# Nanobody mutations against an ArsR-type helix-turn-helix protein

Target, an HTH arsR-type domain-containing protein from Verrucomicrobiota: MSQKQSPAALEKIARSFRALSEPTRLMLLQELKAGPMSVNELVEISGLSQANISKQLAVLRDEGFLDREQRGTAAIYSIGDPMVMELCKLMCEGMNRRAKERAIHFSI

Starting nanobody (VHH): EVQLVESGGGLVQTGDSLRLSCAASGSKAGRGINAWFRQAPGKQRELVARVRSGLPPEYADFAKVRFTISRDTAKQTVYLQMSSLRPEDTAVYYCAVRLLGYDYWGQGTQVTVSS

Modelled complex:
């Protein structure tokens, strides 16, 4: 009981996970892992609309995962909390381990 | 699609300058994030310089002082101006662009710097 989170705390935690539960936002994190990028660059490499990219970046920034800097007319985004990349890494490692176990079972 | 063709390589002497050109063609020419890479014999391909939008160009440490990347949007061509060339700059130089989730590469141009 003493280790349980309140309903309000659980809602905040869930909101952060929801920010990571979108393929476009995961792609943006993957691209920003290598360093800061402008919105225009992210539009060019993804082929998605500027409106879509800006909306997705805002979701990640609102949760503290990204930082935003205005440089003249360019909006520059970067990884804000490096722990977001560790979370994604853990998820990928777990998924890869489970996929390997299933492949072993079926190939016998 | 994008096709990239490098030119301007050749044999030069230590201390010479050389300008590499990367001409882009195809339906998506002029778009994406352009870069130059190089690969010396027996070594892995490494970044030389990258054009940025909204940020200054990015350079590898060995290139920061001696090389300049630039883009001519009218000609859809990216240049690498190389100055004070050294024998260790000998490599195949590749033009690249990242666009729509893919990396596009030219076939490369050889630069050889003799002592």

The site on the target spans helical residues M27, E31, N40, E41 and E44 to S46, loop residues P36 to S38 and G47, and strand residues R71, A74 and I76. Numbering is sequential along each chain, without an antibody scheme.

In the starting binder, CDR1 meets target E41, E44 and I45. CDR2 reaches target P36, S38, E41, R71 and I76, while CDR3 engages target E31, E44 and I45. All structures and binding outcomes here are computed estimates, and none has been measured.

Mutations are always in the binder. Each design is built on, and compared with, the best design so far.

## Design 1: I33K and R52H

Q: What happens with I33K in CDR1 and R52H in CDR2?

A: Predicted affinity falls sharply, and the starting design stays. Binder I33 packed against target E41 and I45, while R52 formed a salt bridge with E41 and a hydrogen bond to the P36 backbone. The mutant has no reliable pose. Lost hydrophobic packing, lost charge pairing or both could be responsible.

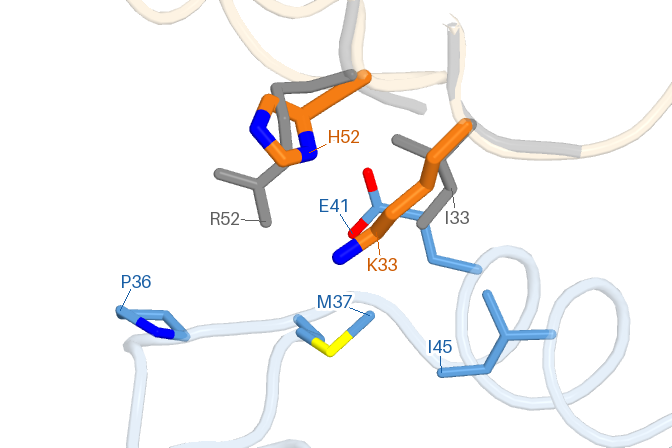
I33K and R52H are overlaid near target P36, M37, E41 and I45, with old side chains gray, new ones orange and target residues blue. These views use one predicted model apiece and draw its polar contacts as dashes; the text follows the consensus of the predictions, so the two can differ.

## Design 2: G54L

Q: How does G54L in CDR2 fare?

A: It ranks far worse and is dropped. Binder G54 only grazed target R71, A74 and I76, and with leucine the binder cannot be placed confidently. The loop may need glycine's backbone freedom, or there may be no room for a side chain.

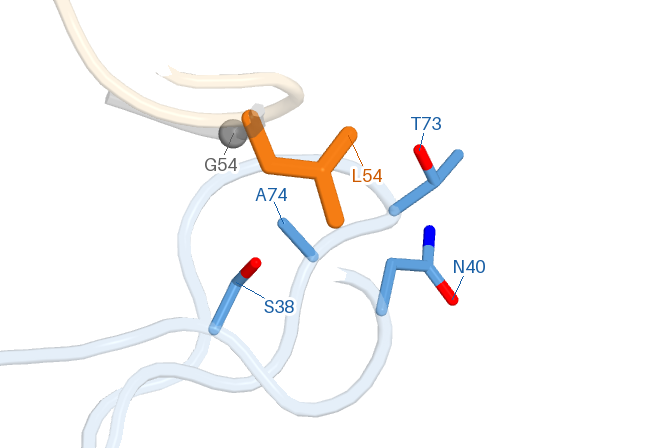
G54L is overlaid beside target S38, N40, T73 and A74.

## Design 3: S53R and L99K

Q: What follows from S53R in CDR2 with L99K in CDR3?

A: The pair is predicted to be strongly deleterious and is discarded. Binder S53 made backbone hydrogen bonds with target S38 and E41 and packed against E41, whereas L99 only brushed E44 and I45. No dependable pose emerges. Added positive charge might seem to suit these glutamates, but a long arginine could crowd the close backbone contact.

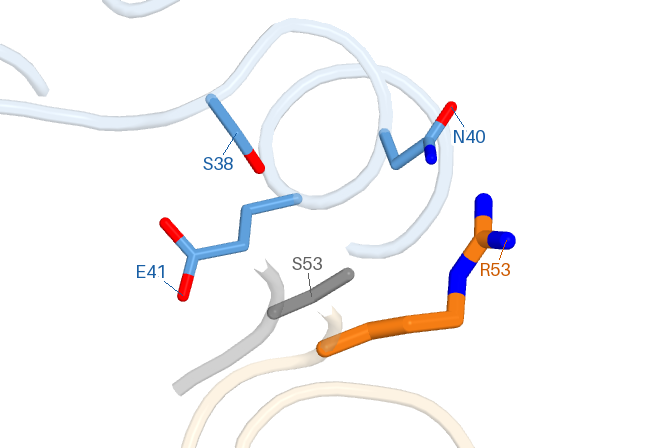
S53R is overlaid near target S38, N40 and E41.

## Design 4: L55Y and R98Y

Q: What is the effect of L55Y in CDR2 and R98Y in CDR3?

A: Predicted affinity is much lower, so neither is kept. Binder L55 lay against target R71 and I76, and R98 paired with E31 and packed on I45. The new arrangement is too uncertain to read. Tyrosine cannot replace the salt bridge, although added bulk at either position may also matter.

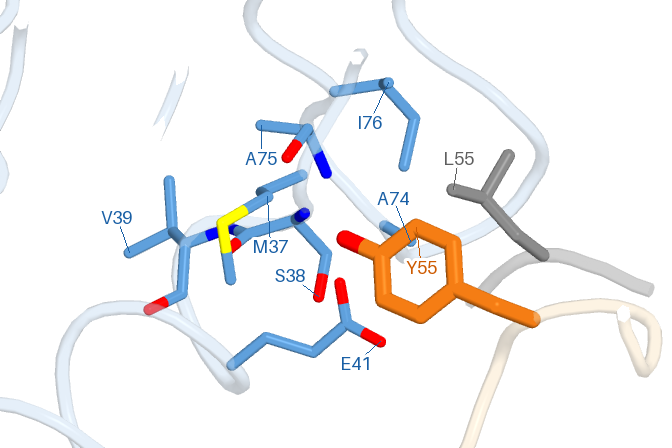
L55Y is overlaid among target M37, S38, E41, A74 and I76.

## Design 5: R31N and S53K

Q: How do R31N in CDR1 and S53K in CDR2 affect the ranking?

A: The design ranks far worse and is set aside. Binder R31 packed against target E44 and formed a salt bridge with it, while S53 sat close to S38 and E41. No trustworthy pose remains. Asparagine gives up the charge and lysine may crowd CDR2, but the two effects cannot be separated.

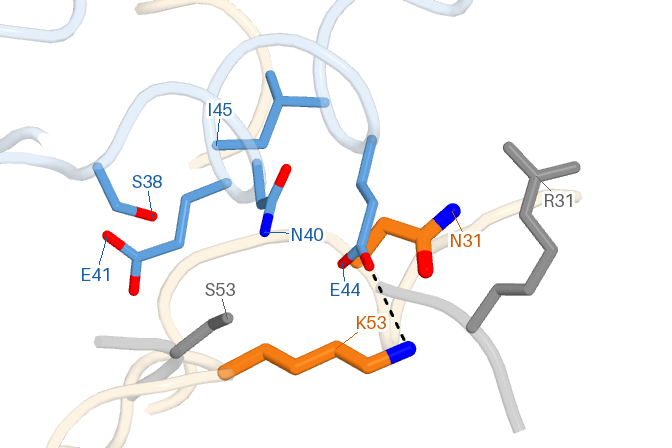
R31N and S53K appear with target S38, N40, E41, E44 and I45.

## Design 6: P56E

Q: What does P56E in CDR2 do?

A: Predicted affinity drops steeply, and proline stays. Binder P56 had only marginal contact with target R71. Glutamate could in principle pair with that arginine, yet the mutant finds no convincing pose. Proline's rigid ring may be holding the loop in shape.

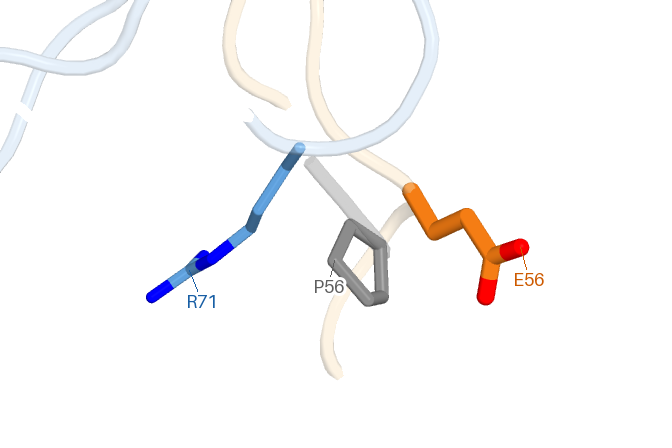
P56E is shown beside target R71.

## Design 7: D103E

Q: What comes of D103E in CDR3?

A: Predicted affinity rises, making this the best design so far. The mutation keeps the negative charge and lengthens the side chain by a methylene group. Neither residue touches the target consistently, so the contacts do not explain the gain.

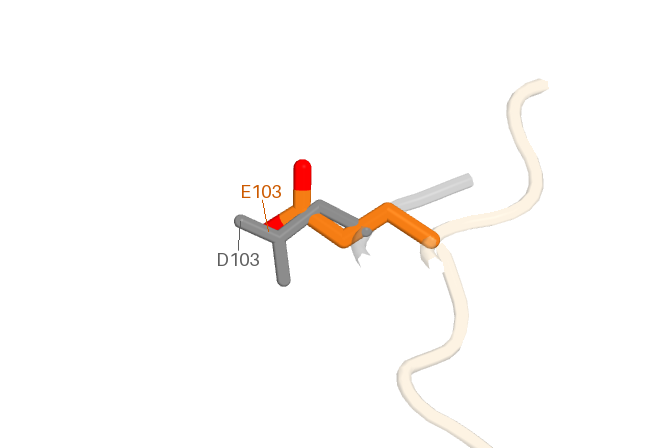
D103E is shown with no target residue close enough to draw.

## Design 8: R52N and S53P

Q: How does CDR2 respond to R52N with S53P?

A: The design ranks far worse and is not kept. Binder R52 and S53 together bonded to target P36, S38 and E41, and the mutant cannot be positioned reliably. Asparagine lacks arginine's reach and charge, and proline has no backbone NH to donate. Either could disrupt this polar network.

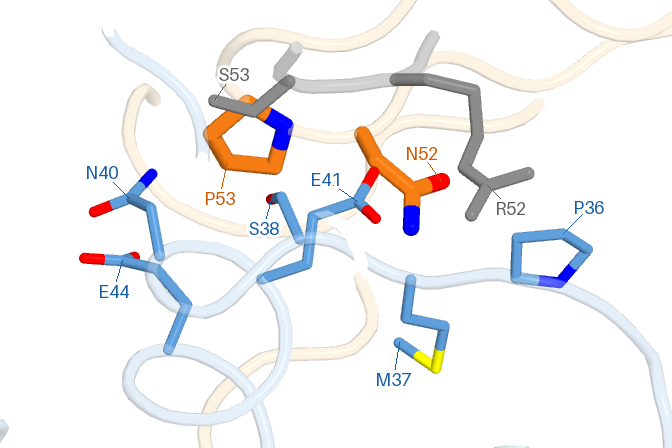
R52N and S53P are overlaid near target P36, S38, N40 and E41.

## Design 9: I33H and L55W

Q: What results from I33H in CDR1 and L55W in CDR2?

A: Together they are predicted to be highly deleterious, and both are dropped. Binder I33 packed against target E41 and I45, and L55 against P36, R71 and I76. The mutant's placement is uncertain. Polar histidine may suit target I45 poorly, or tryptophan may be too large.

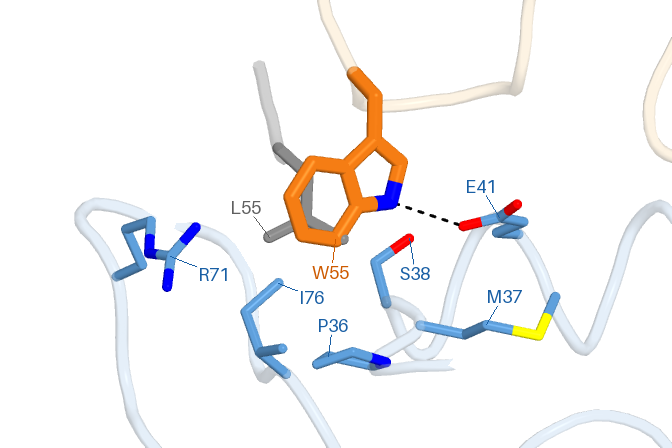
L55W is shown among target P36, M37, S38, E41, R71 and I76.

## Design 10: K28G and L100V

Q: What happens with K28G in CDR1 and L100V in CDR3?

A: Predicted affinity is higher, and both mutations join D103E in the best design so far. Binder position 28 has no consistent target contact before or after. L100 made a backbone-to-backbone hydrogen bond with target E44. V100 makes one with I45 and packs against M27, E31, I45 and S46, suggesting that its compact, branched side chain fits this patch.

Other contacts shift too. Binder R31 trades its salt bridge with target E44 for a hydrogen bond to that residue's backbone, and the binder's framework R71 now pairs with E44. Binder L99 gains packing on target I45, while G101 loses its backbone bond there. Neither mutation is tested alone, so the credit belongs to the pair.

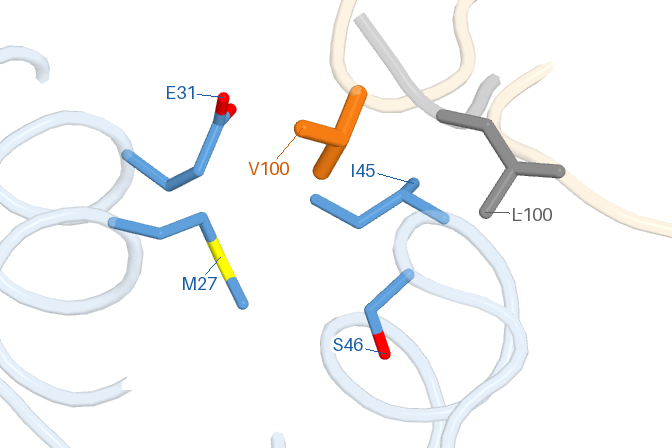
L100V is overlaid near target M27, E31, I45 and S46.

## Design 11: L99Q

Q: Where does L99Q in CDR3 rank?

A: It ranks about the same, and leucine is retained. Binder L99 packed against target I45, which glutamine only skims, while binder R31 gains contact with target G47. The leucine contact appears dispensable, or its loss is offset.

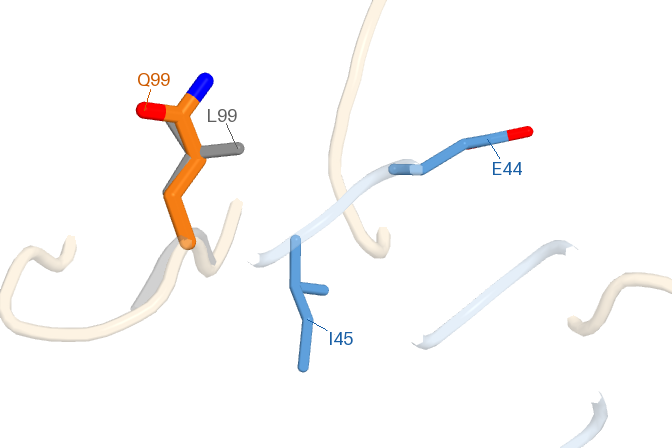
L99Q is shown beside target E44 and I45.

## Design 12: G32M

Q: What is the effect of G32M in CDR1?

A: Predicted affinity falls, so glycine stays. Binder G32 lightly touched target E44 and I45. Methionine packs against E44, and binder R52 gains packing on E41. However, binder R31 loses its hydrogen bond to the E44 backbone, I33 loses its packing on I45, and binder R71 loses its salt bridge with E44. The added side chain probably displaces its neighbors from the target helix.

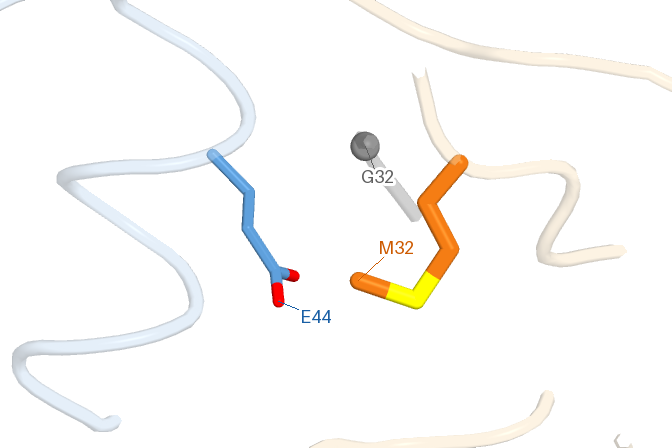
G32M is overlaid beside target E44.

## Design 13: R52H

Q: How does R52H in CDR2 fare alone?

A: Predicted affinity is far lower, and arginine is kept. Binder R52 reached both the target P36 backbone and the E41 carboxylate. Histidine, shorter and mostly uncharged, manages only a hydrogen bond to E41. New contacts from binder R31 to target G47, and from S53 to N40 and E44, do not compensate.

Arginine's length and charge therefore seem important. R52H could account for the outcome of design 1, though that design had a different background.

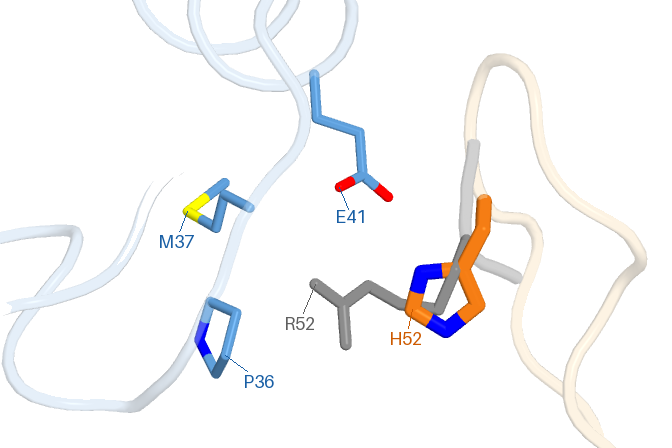
R52H is shown with target P36, M37 and E41.

## Design 14: R52Y and S53L

Q: What follows from R52Y with S53L in CDR2?

A: The design ranks much worse and is discarded. Binder R52 held target P36 and E41, and S53 hydrogen-bonded to S38, N40 and E41. No credible pose survives. Tyrosine removes the charge and leucine the hydroxyl, both plausibly costly on this polar surface. Because R52 changes too, leucine's own effect is unknown.

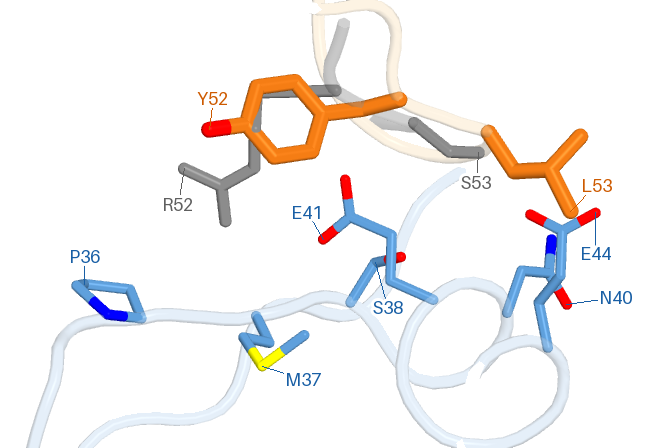
R52Y and S53L appear with target P36, S38, N40, E41 and E44.

## Design 15: V51Y

Q: What does V51Y in CDR2 do?

A: It is predicted to be beneficial and becomes part of the best design so far. Valine and tyrosine both make only glancing contact with target E41. Elsewhere, binder G32 gains a backbone hydrogen bond to target E44, and S53 loses its packing on E41. The ring may adjust how the loops sit, but its own contacts do not explain the improvement.

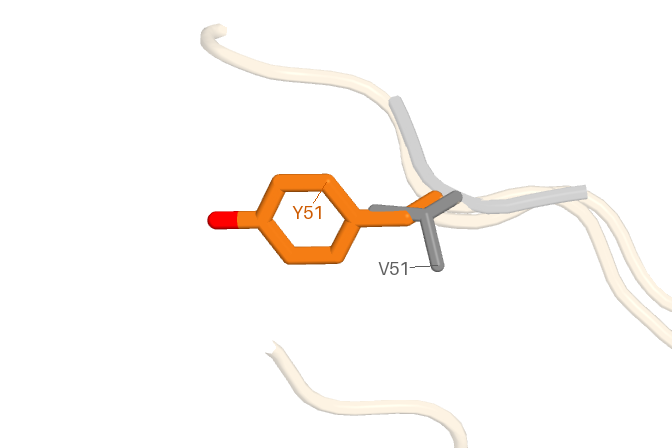
V51Y is shown with no target residue near enough to draw.

## Design 16: G32K and V100Y

Q: What comes of G32K in CDR1 with V100Y in CDR3?

A: Predicted affinity falls sharply, and neither is carried forward. Binder G32 bonded through its backbone to target E44, while V100 nestled against M27, E31, I45 and S46. The mutant has no well-supported pose. Both mutations add bulk where the chains approach closely, so either may obstruct the fit.

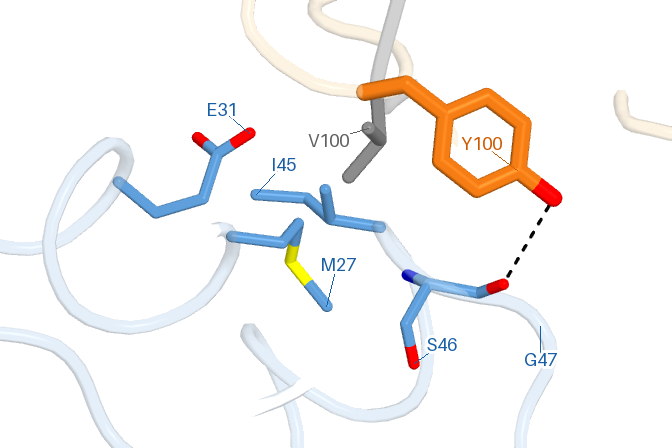
V100Y is shown among target M27, E31, I45, S46 and G47.

## Design 17: R98K and V100S

Q: How do R98K and V100S in CDR3 change the ranking?

A: The design ranks worse and is dropped. Binder K98 preserves the salt bridge with target E31, and S100 preserves the backbone bond with I45. Valine's packing against M27, E31, I45 and S46 disappears, as does the packing of binder L99 on I45. Lost nonpolar contact is the likelier cause, though R98K may contribute.

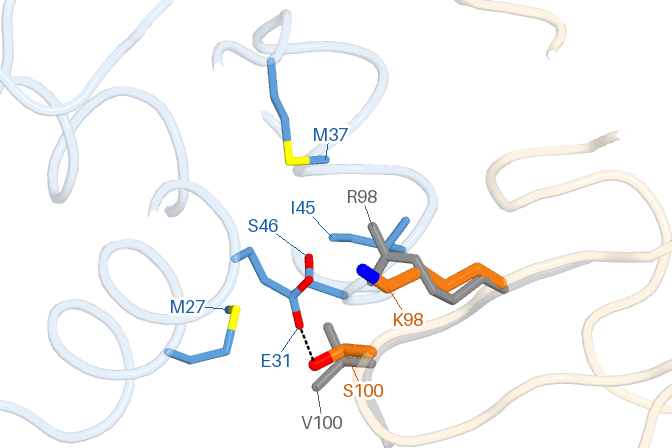
R98K and V100S appear with target M27, E31, M37, I45 and S46.

## Design 18: L55F

Q: What is the effect of L55F in CDR2?

A: It is predicted to be neutral, and leucine stays. Binder L55 packed against target I76, while phenylalanine also covers P36, M37, S38 and E41. Broader contact brings no clear gain. A ring evidently can fit here, so the tyrosine and tryptophan in designs 4 and 9 cannot be blamed simply for being aromatic.

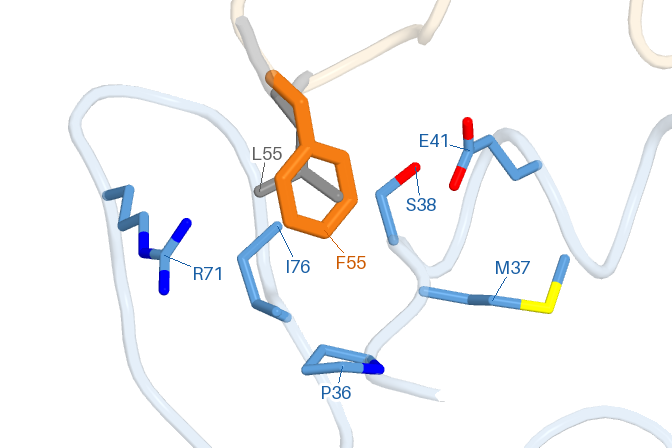
L55F is shown among target P36, M37, S38, E41, R71 and I76.

## The overall best design

Design 15 carries K28G, V51Y, L100V and D103E. It ranks far better than the start, and its interface is predicted with confidence.

Final nanobody: EVQLVESGGGLVQTGDSLRLSCAASGSGAGRGINAWFRQAPGKQRELVARYRSGLPPEYADFAKVRFTISRDTAKQTVYLQMSSLRPEDTAVYYCAVRLVGYEYWGQGTQVTVSS

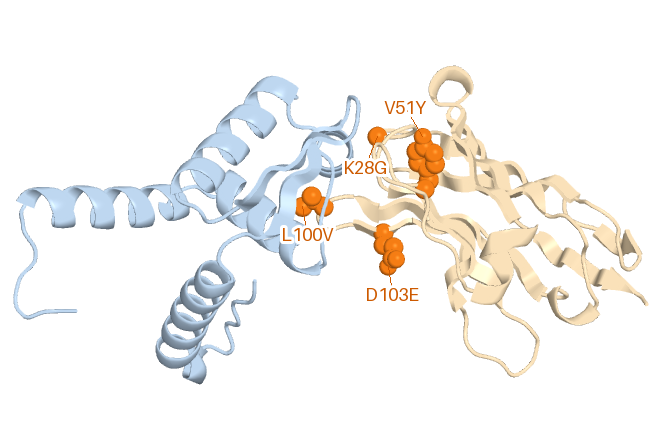
The whole final complex has the target in pale blue, the binder in pale orange and side chains that differ from the start as orange spheres.

## What this target wants from a binder

The predictions favor positive charges facing the target's glutamates. Binder R52 has the clearest support, pairing with target E41 while reaching the P36 backbone. Binder R98 pairs with target E31, a contact lysine can also make. Target E44 takes a salt bridge from binder R71 and hydrogen bonds from R31 and the G32 backbone.

Around target I45, the favored designs use aliphatic residues: binder I33 and a compact V100, which also meets target M27. Binder position 99 tolerates glutamine, and position 55 accepts leucine or phenylalanine against target I76. Binder Y51 and E103 are favored for reasons the contacts leave unclear, and G28 only as part of a pair.

Where the chains come close, the predictions favor small residues: binder G32, G54 and S53, the last bonding to target S38, N40 and E41. The evidence for S53 comes only from paired mutations. Avoid adding bulk at these positions, replacing R52 or swapping P56 for glutamate, and do not assume that more contact means higher predicted affinity.